# Side-chain swaps in a nanobody against an ArsR regulator

The starting design is a nanobody that sits with all three binding loops, CDR1 to CDR3, against a largely helical face of its target, an ArsR family transcriptional regulator from Hymenobacter.

Target: MPSSAPVPTPADLTGPLEARIARRGQPPPADEHTFTPQRTLQRLEAELARLLPERNSRGRHTQARMLYAFLTHEARTAPQLAALGGVGRVAGSWAHGGLVRAGLLHYQQQGRWRQYRLTRFGEDWLLAVARNETPPAAP

Starting binder: QVQLVESGGGLVRTGGSLRLSCAASGSTFGIGSMKWYRQAPGLQREWIATILRRNLTQYASSVEGRFTGSRENEETVYLYLNNLEPEDTAVYYCEVFDLITLEDYWGQGTQVTVSS

Backbone model:
């Protein structure tokens, strides 16, 4: 069984000034904390609050997890989205349904399954959030 | 649970090139980001690159222009190391964030050694 690589300590992740100075002959690394998955999910939730102001924080968290998956996957079915959002089928349906109504996702029937994908707006919106940039306004 | 295997490390001379690979297996359906890190002896681990889909790859300033990340598919990424210098000597690690478990998983690393 493979063992995991050393787990970063909090000091390793914070990148204190002393650690940056100790790196001989190299510039400081990019701000890793800004682009961690946790920080990216937080930005997704914050931007979803602007796009969907009536959605509560639990629903936004579910939707952020669903959207994050499209940074690495082209298409997902409804059961896959529910699993990725950490919710059951009914809550999942309401969550991704909201993303469709917001114009971030669309779907096509492929056999017996709907395949959900980012819209053009969804791609631009999601990539901007992932890059820590201001996403486009809703169409 | 996802498992990661890095490969492609080795000994090269200054100015040389290597291609590192990271392959995920097991429960891969929830894979989010795949990242590269390195750790030289006596130094803290350094983030190098985050590889997502398509045109969304981010690099640390120390390697931008010399290293190129690419993604073959949802489970496999590469890191092309060019114009290697002795300061690039390190163990290179792959890391994945799993959207199902909300945890990070790491490979065992692959050694890159750059000789003068």
């Amino acid at each position: 069984m493979p063992s995991s690589a050393p787990v970063p300590t909090p000091a390793d992740l914070t990148g204190p000034l002393e650690a940056r100075i100790a790196r001989r002959g190299q510039p400081p690394p990019a701000d890793e904390h800004t682009f961690t998955p946790q920080r990216t999910l937080q930005r997704l939730e914050a931007e979803l609050a602007r796009l969907l102001p009536e959605r509560n924080s639990r629903g936004r968290h579910t939707q952020a997890r669903m959207l994050y998956a499209f940074l690495t996957h082209e298409a997902r079915t409804a059961p896959q989205l529910a699993a990725l959002g950490g919710v059951g089928r009914v809550a999942g349906s309401w969550a991704h349904g909201g993303l469709v109504r917001a114009g971030l996702l669309h779907y096509q029937q492929q056999g017996r399954w709907r395949q959900y994908r980012l819209t053009r707006f969804g791609e631009d919106w999601l990539l901007a959030v992932a890059r820590n940039e201001t996403p486009p306004a809703a169409p | 649970q996802v498992q990661l295997v890095e490969s492609g490390g080795g000994l090269v001379r200054t100015g040389g090139s290597l291609r590192l690979s990271c392959a995920a297996s097991g429960s891969t359906f929830g894979i989010g980001s795949m990242k590269w890190y390195r750790q030289a002896p006596g130094l803290q681990r350094e983030w190098i690159a985050t590889i997502l889909r398509r045109n969304l790859t981010q690099y640390a300033s120390s390697v931008e222009g010399r290293f190129t990340g690419s993604r073959e598919n949802e489970e496999t990424v590469y890191l092309y190391l060019n114009n290697l210098e002795p300061e690039d000597t390190a163990v290179y690690y792959c890391e994945v964030f799993d959207l199902i478990t909300l945890e990070d998983y790491w490979g065992q690393g692959t050694q890159v050694t750059v000789s003068s």

Numbering is sequential along each chain, without an antibody scheme. In CDR1, Phe29 rests on target Gln80, Ala83 and Leu84. In CDR2, Leu52 and Arg53 meet target Leu71. In CDR3, Leu99 lies against target Tyr68, Ala69 and Leu84. All structures and outcomes here come from computation, and none from experiment.

## Step 1: Arg53Thr, Asn55Trp, Phe97Leu

What happens when CDR2 gains a ring and CDR3 loses one?

Prediction: This variant is expected to be a weaker binder than the start. Thr53 still touches target Leu71 but lacks arginine's hydrogen bonds and its salt bridge to target Glu74. Trp55 reaches target Glu18 and Ile21, apparently without compensating.

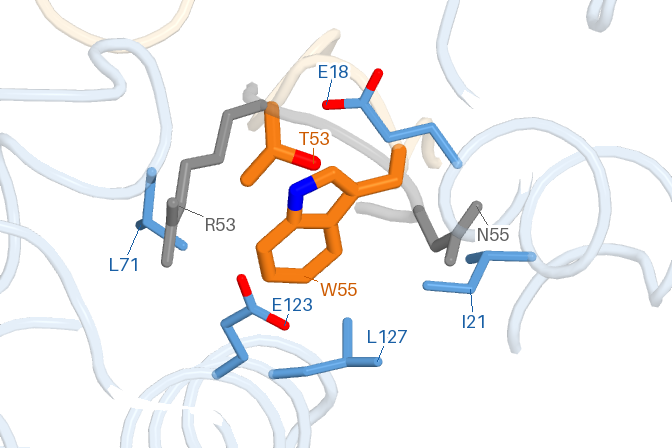
Arg53Thr and Asn55Trp near target Glu18, Ile21 and Leu71, with the old binder laid onto the new pose (old side chains gray, new orange, target blue). Here and below, any dashes link polar atoms that lie close in one sampled model; only those that persist from model to model count as bonds in the text.

## Step 2: Leu56Phe, Tyr59Phe, Leu99Phe, Leu102Gly

How do three phenylalanines and a glycine fare?

Prediction: Expect a much weaker binder than the current lead, still the starting design. No reliable placement emerges, so we can only infer why: Phe99 may crowd target Tyr68 and Ala69, and Gly102 has no side chain to lay against target Arg65.

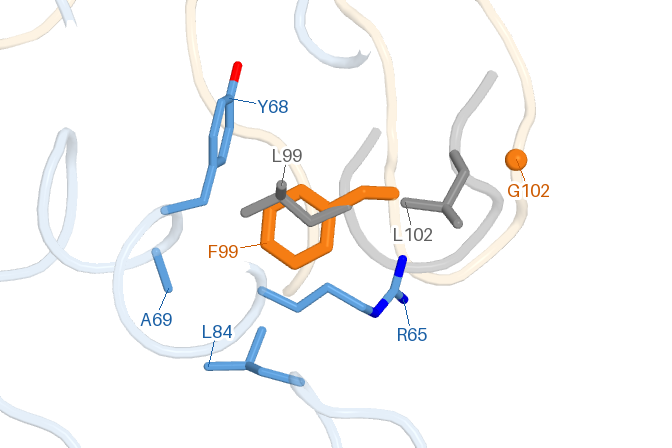
Leu99Phe and Leu102Gly beside target Arg65, Tyr68, Ala69 and Leu84.

## Step 3: Phe29Tyr, Arg53Phe, Leu99Tyr

What if each loop receives a new aromatic residue?

Prediction: Binding is expected to be far weaker, and the pose is uncertain. Phenylalanine cannot reproduce the salt bridge from Arg53 to target Glu74, and tyrosine may be too bulky at binder position 99.

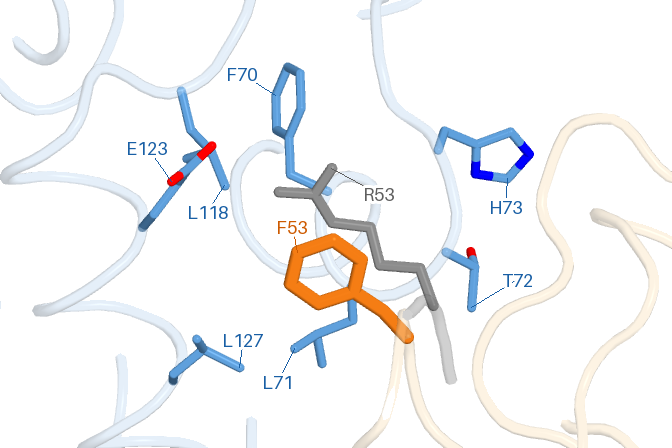
Arg53Phe with target Phe70, Leu71 and Thr72.

## Step 4: Phe29Ser, Arg54Tyr, Leu99Phe

Suppose CDR1 sheds a ring while the other loops gain one each?

Prediction: A much weaker binder is expected, with no dependable pose. The swaps remove the ring covering target Ala83 and Leu84 and the charge paired with target Glu123, so Phe99 cannot be singled out.

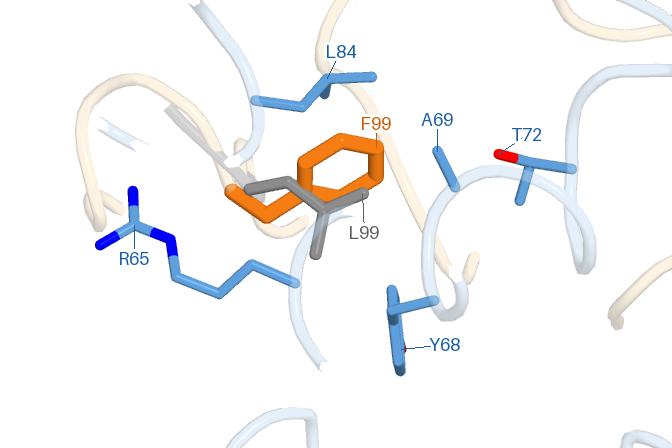
Leu99Phe among target Tyr68, Ala69 and Leu84.

## Step 5: Gly32Leu, Arg53Lys, Leu102Arg

What comes of a leucine in CDR1, a lysine in CDR2 and an arginine in CDR3?

Prediction: The variant is expected to bind far more weakly, and its position is unresolved. Binder Gly32 lies close to target Tyr68 and Thr72, perhaps leaving little room for leucine. Arg102 would also bring positive charge near target Arg65.

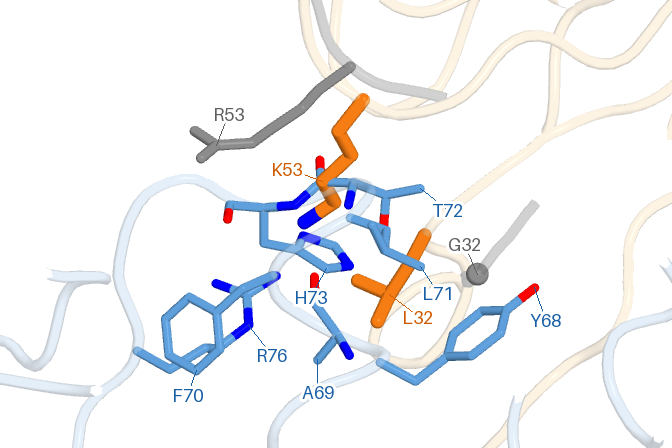
Arg53Lys and Gly32Leu laid onto the earlier pose, near target Tyr68, Leu71 and Thr72.

## Step 6: Leu99Phe, Ile100Arg, Leu102Asp

How does CDR3 respond to a ring and two charges?

Prediction: We expect a far weaker binder, again without a trustworthy pose. Ile100 covers target Ala83 and Leu84 in the current lead, and that nonpolar patch probably offers little to a charged arginine.

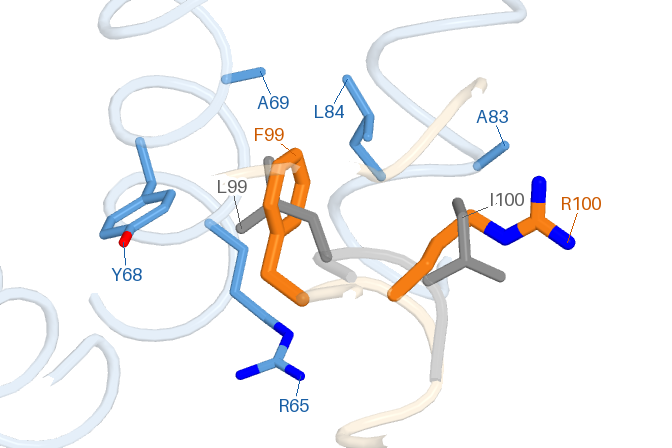
Leu99Phe and Ile100Arg near target Tyr68, Ala83 and Leu84.

## Step 7: Phe29Thr, Tyr59Phe, Ile100Val, Leu102Phe

What if three side chains shrink and one grows?

Prediction: Expected binding is about unchanged, and the start remains the current lead. Thr29 keeps the backbone hydrogen bond to target Arg76 but loses the ring's packing, while Val100 retains only target Leu84. Phe102 adds contact with target Leu41, possibly offsetting these losses.

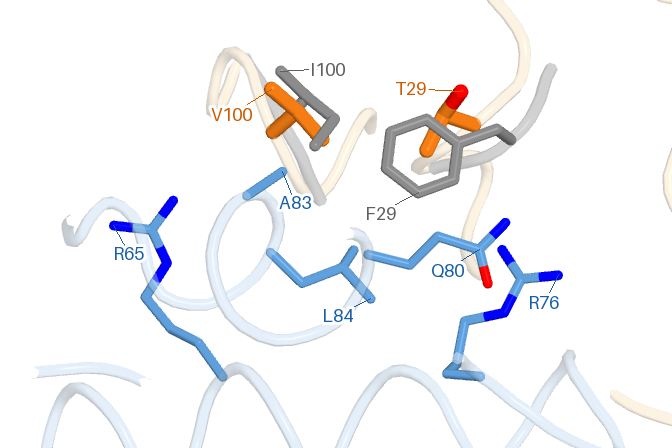
Phe29Thr and Ile100Val with target Arg76, Ala83 and Leu84.

## Step 8: Met34Phe, Asn55Asp, Leu102Met

What follows from an acid in CDR2 and nonpolar swaps in the other loops?

Prediction: This is expected to be a stronger binder, and it becomes the current lead, carrying all three swaps forward. In a shifted pose, Asp55 makes a backbone hydrogen bond to target Arg131, where asparagine had no lasting contact, and their opposite charges may help. Met102 stays against target Arg65, while Phe34 has no steady target partner. The credit cannot be divided.

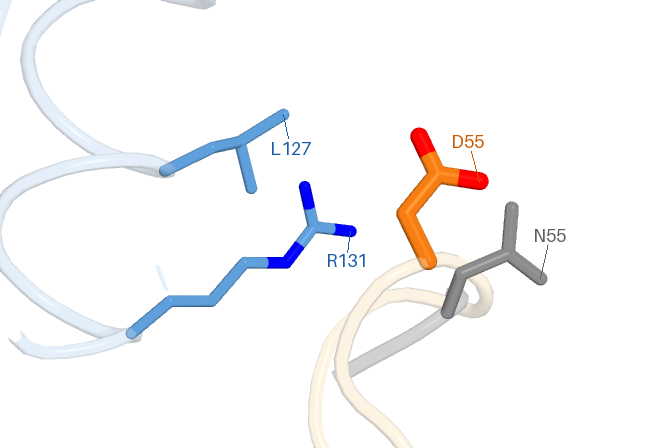
Asn55Asp beside target Leu127 and Arg131.

## Step 9: Phe29Met, Gly32Tyr, Leu99Glu, Ile100Tyr

How do CDR1 and CDR3 take a methionine, two tyrosines and an acid?

Prediction: Much weaker binding than the current lead's is expected, with no clear docking position. Glu99 would bury a charge against target Ala69 and Leu84, and Tyr32 may crowd target Thr72.

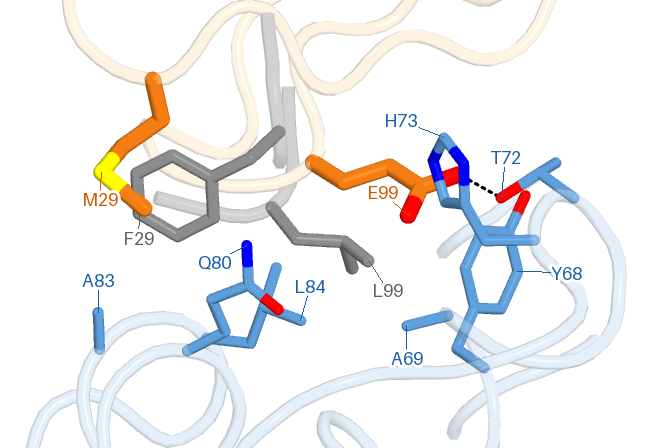
Leu99Glu and Phe29Met near target Tyr68, Ala69, Gln80 and Leu84.

## Step 10: Thr28Asn, Gly32Leu, Ser33Leu, Ile100Asn

What about two adjacent leucines and two asparagines?

Prediction: The result is expected to be a much weaker binder. Leu33 reaches target Pro37, but CDR1 loses backbone hydrogen bonds to target Thr72, His73 and Arg76, suggesting that added bulk displaces the loop. Asn100 trades packing against target Ala83 and Leu84 for a backbone hydrogen bond to target Arg65.

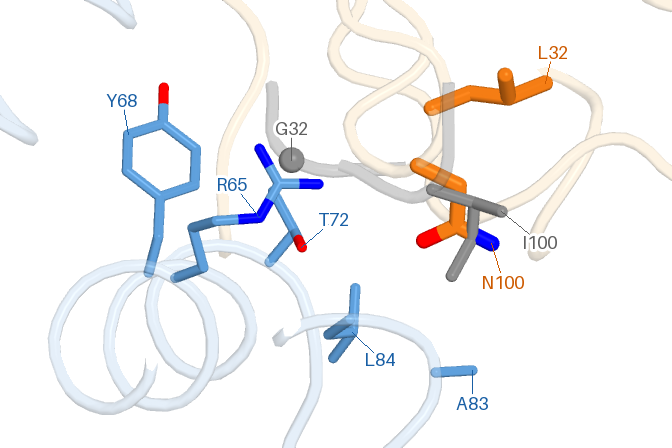
Ile100Asn and Gly32Leu with target Arg65, Thr72 and Ala83.

## Step 11: Phe29Ser, Gln58Phe, Leu99Phe, Ile100Leu

What happens when rings are redistributed and isoleucine becomes leucine?

Prediction: A far weaker binder is expected, and it cannot be placed reliably. Ser29 lacks the ring that meets target Gln80 and Ala83. Phe99 has now appeared in several such variants, which casts suspicion on it without isolating it.

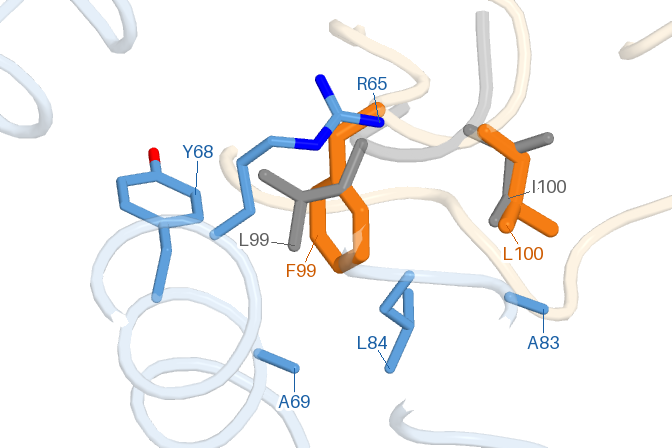
Leu99Phe and Ile100Leu beside target Tyr68, Ala69 and Ala83.

## Step 12: Ile31Leu, Leu52Thr, Leu99Ser, Ile100Thr

What if a CDR1 leucine comes with three small hydroxyl side chains?

Prediction: Expect a weaker binder. Ser99 keeps target Arg65 and Tyr68 but lets go of Ala69 and Leu84, and Thr100 no longer covers target Ala83 and Leu84. New hydrogen bonds appear and others break, seemingly leaving the lost nonpolar contact uncompensated.

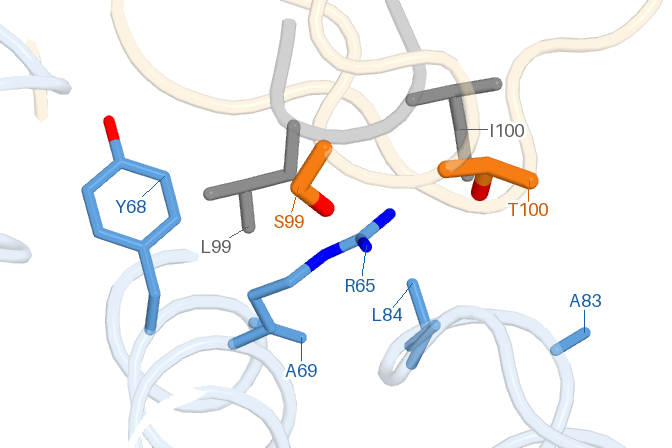
Leu99Ser and Ile100Thr near target Arg65, Tyr68 and Leu84.

## Step 13: Ile31Val, Arg53Phe, Asp55Glu, Phe97Trp

How do three like-for-like swaps combine with replacing an arginine?

Prediction: Binding is expected to be much weaker. CDR2 shifts toward target Glu18, Ile21 and Gln26, while binder Leu52 leaves target Leu71 and CDR1 loses hydrogen bonds to target Thr72 and His73. Trp97 gains target Leu41, but the new contacts apparently count for less than the old.

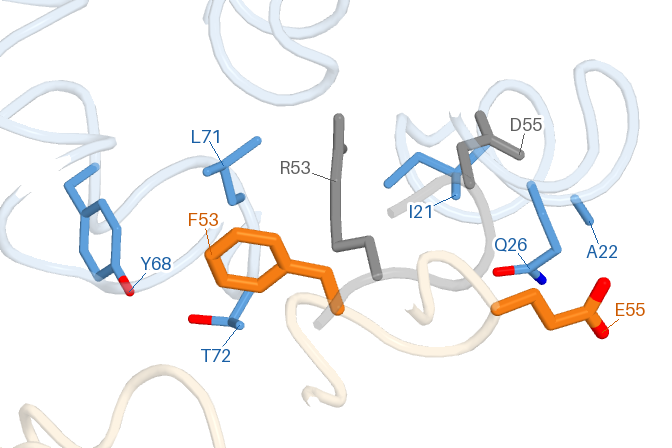
Arg53Phe and Asp55Glu near target Ile21, Gln26 and Leu71, with the old binder laid onto the new pose.

## Step 14: Ser33Asp, Lys35Asp, Leu99Ala

What do two acids in CDR1 and an alanine in CDR3 do?

Prediction: They are expected to give a far weaker binder, with no settled pose. Ala99 is probably too short to span target Tyr68, Ala69 and Leu84, and the aspartates may lack charged partners.

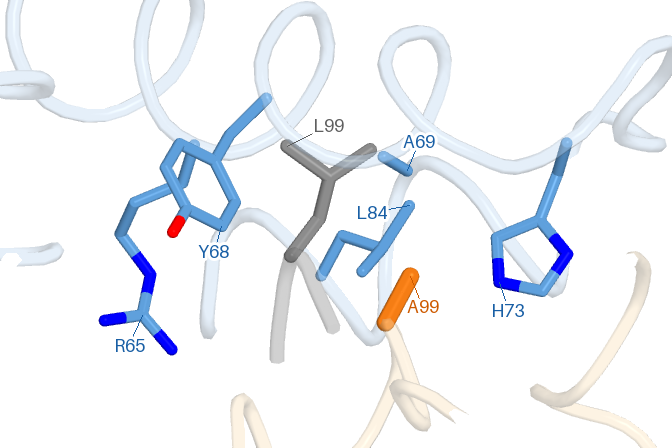
Leu99Ala with target Tyr68, Ala69 and Leu84.

## Step 15: Thr28Val, Phe29Leu, Phe97Leu

Suppose a threonine and two rings all become aliphatic?

Prediction: A weaker binder is expected. Leu97 preserves contact with target Pro37 and Tyr68, but Leu29 loses target Gln80 and Ala83. Step 7 also removes that ring with little net change, so other losses, such as binder Leu56 leaving target Arg131, may contribute.

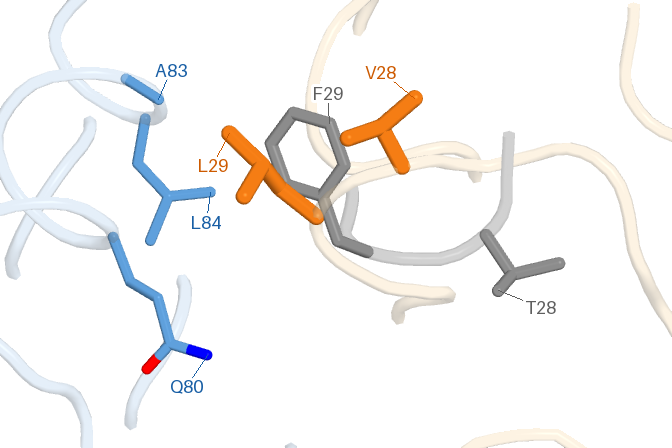
Phe29Leu and Thr28Val with target Gln80, Ala83 and Leu84, the old binder laid onto the new pose.

## Step 16: Thr57Ile, Gln58Arg, Ile100Leu, Asp104Asn

What if CDR2 and CDR3 are reshaped and made more positive?

Prediction: This is expected to be a much stronger binder, and it becomes the current lead. Leu100 keeps target Ala83 and adds a backbone hydrogen bond to target Arg65, although variants predicted to be weaker also make that bond. Arg58 stays on target Phe35, Asn104 grazes target Gln38, and Ile57 has no steady partner. The pose shifts, bringing binder Arg53 onto target Leu127, but the contacts do not fully explain so large a gain.

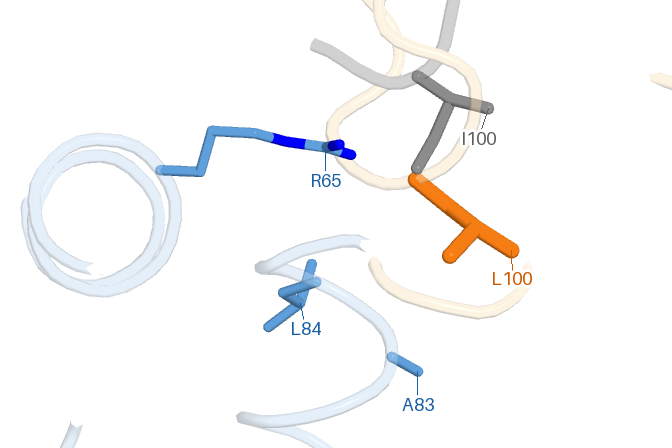
Ile100Leu beside target Arg65, Ala83 and Leu84.

## What this target wants

The best design overall combines Met34Phe, Asn55Asp, Thr57Ile, Gln58Arg, Ile100Leu, Leu102Met and Asp104Asn. Its interface is confidently modelled, and it is expected to bind far more strongly than the start.

Final binder: QVQLVESGGGLVRTGGSLRLSCAASGSTFGIGSFKWYRQAPGLQREWIATILRRDLIRYASSVEGRFTGSRENEETVYLYLNNLEPEDTAVYYCEVFDLLTMENYWGQGTQVTVSS

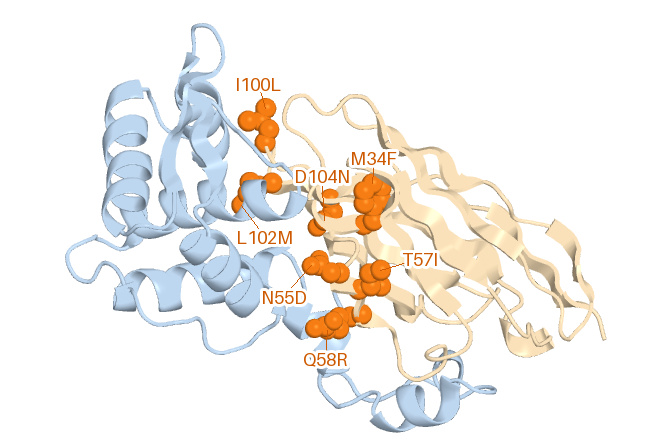
The final complex, with the target pale blue, the binder pale orange and the changed side chains as orange spheres.

Every step combines swaps, so these lessons are inferences. The predictions favor medium-sized nonpolar side chains in CDR3: Leu99 against target Tyr68 and Ala69, Leu100 against target Ala83, and Met102 along target Arg65. Rings suit binder position 29, over target Gln80, Ala83 and Leu84, and position 97, over target Pro37 and Tyr68, though neither is shown to be essential.

In CDR2, they favor Leu52 and Arg53 at target Leu71, with Leu56 and an acidic Asp55 at target Arg131, where the aspartate forms a salt bridge in the final model. They disfavor bulk at binder position 32, polar or charged side chains at 99 and 100, and every tested combination that replaces binder Arg53 or Leu99.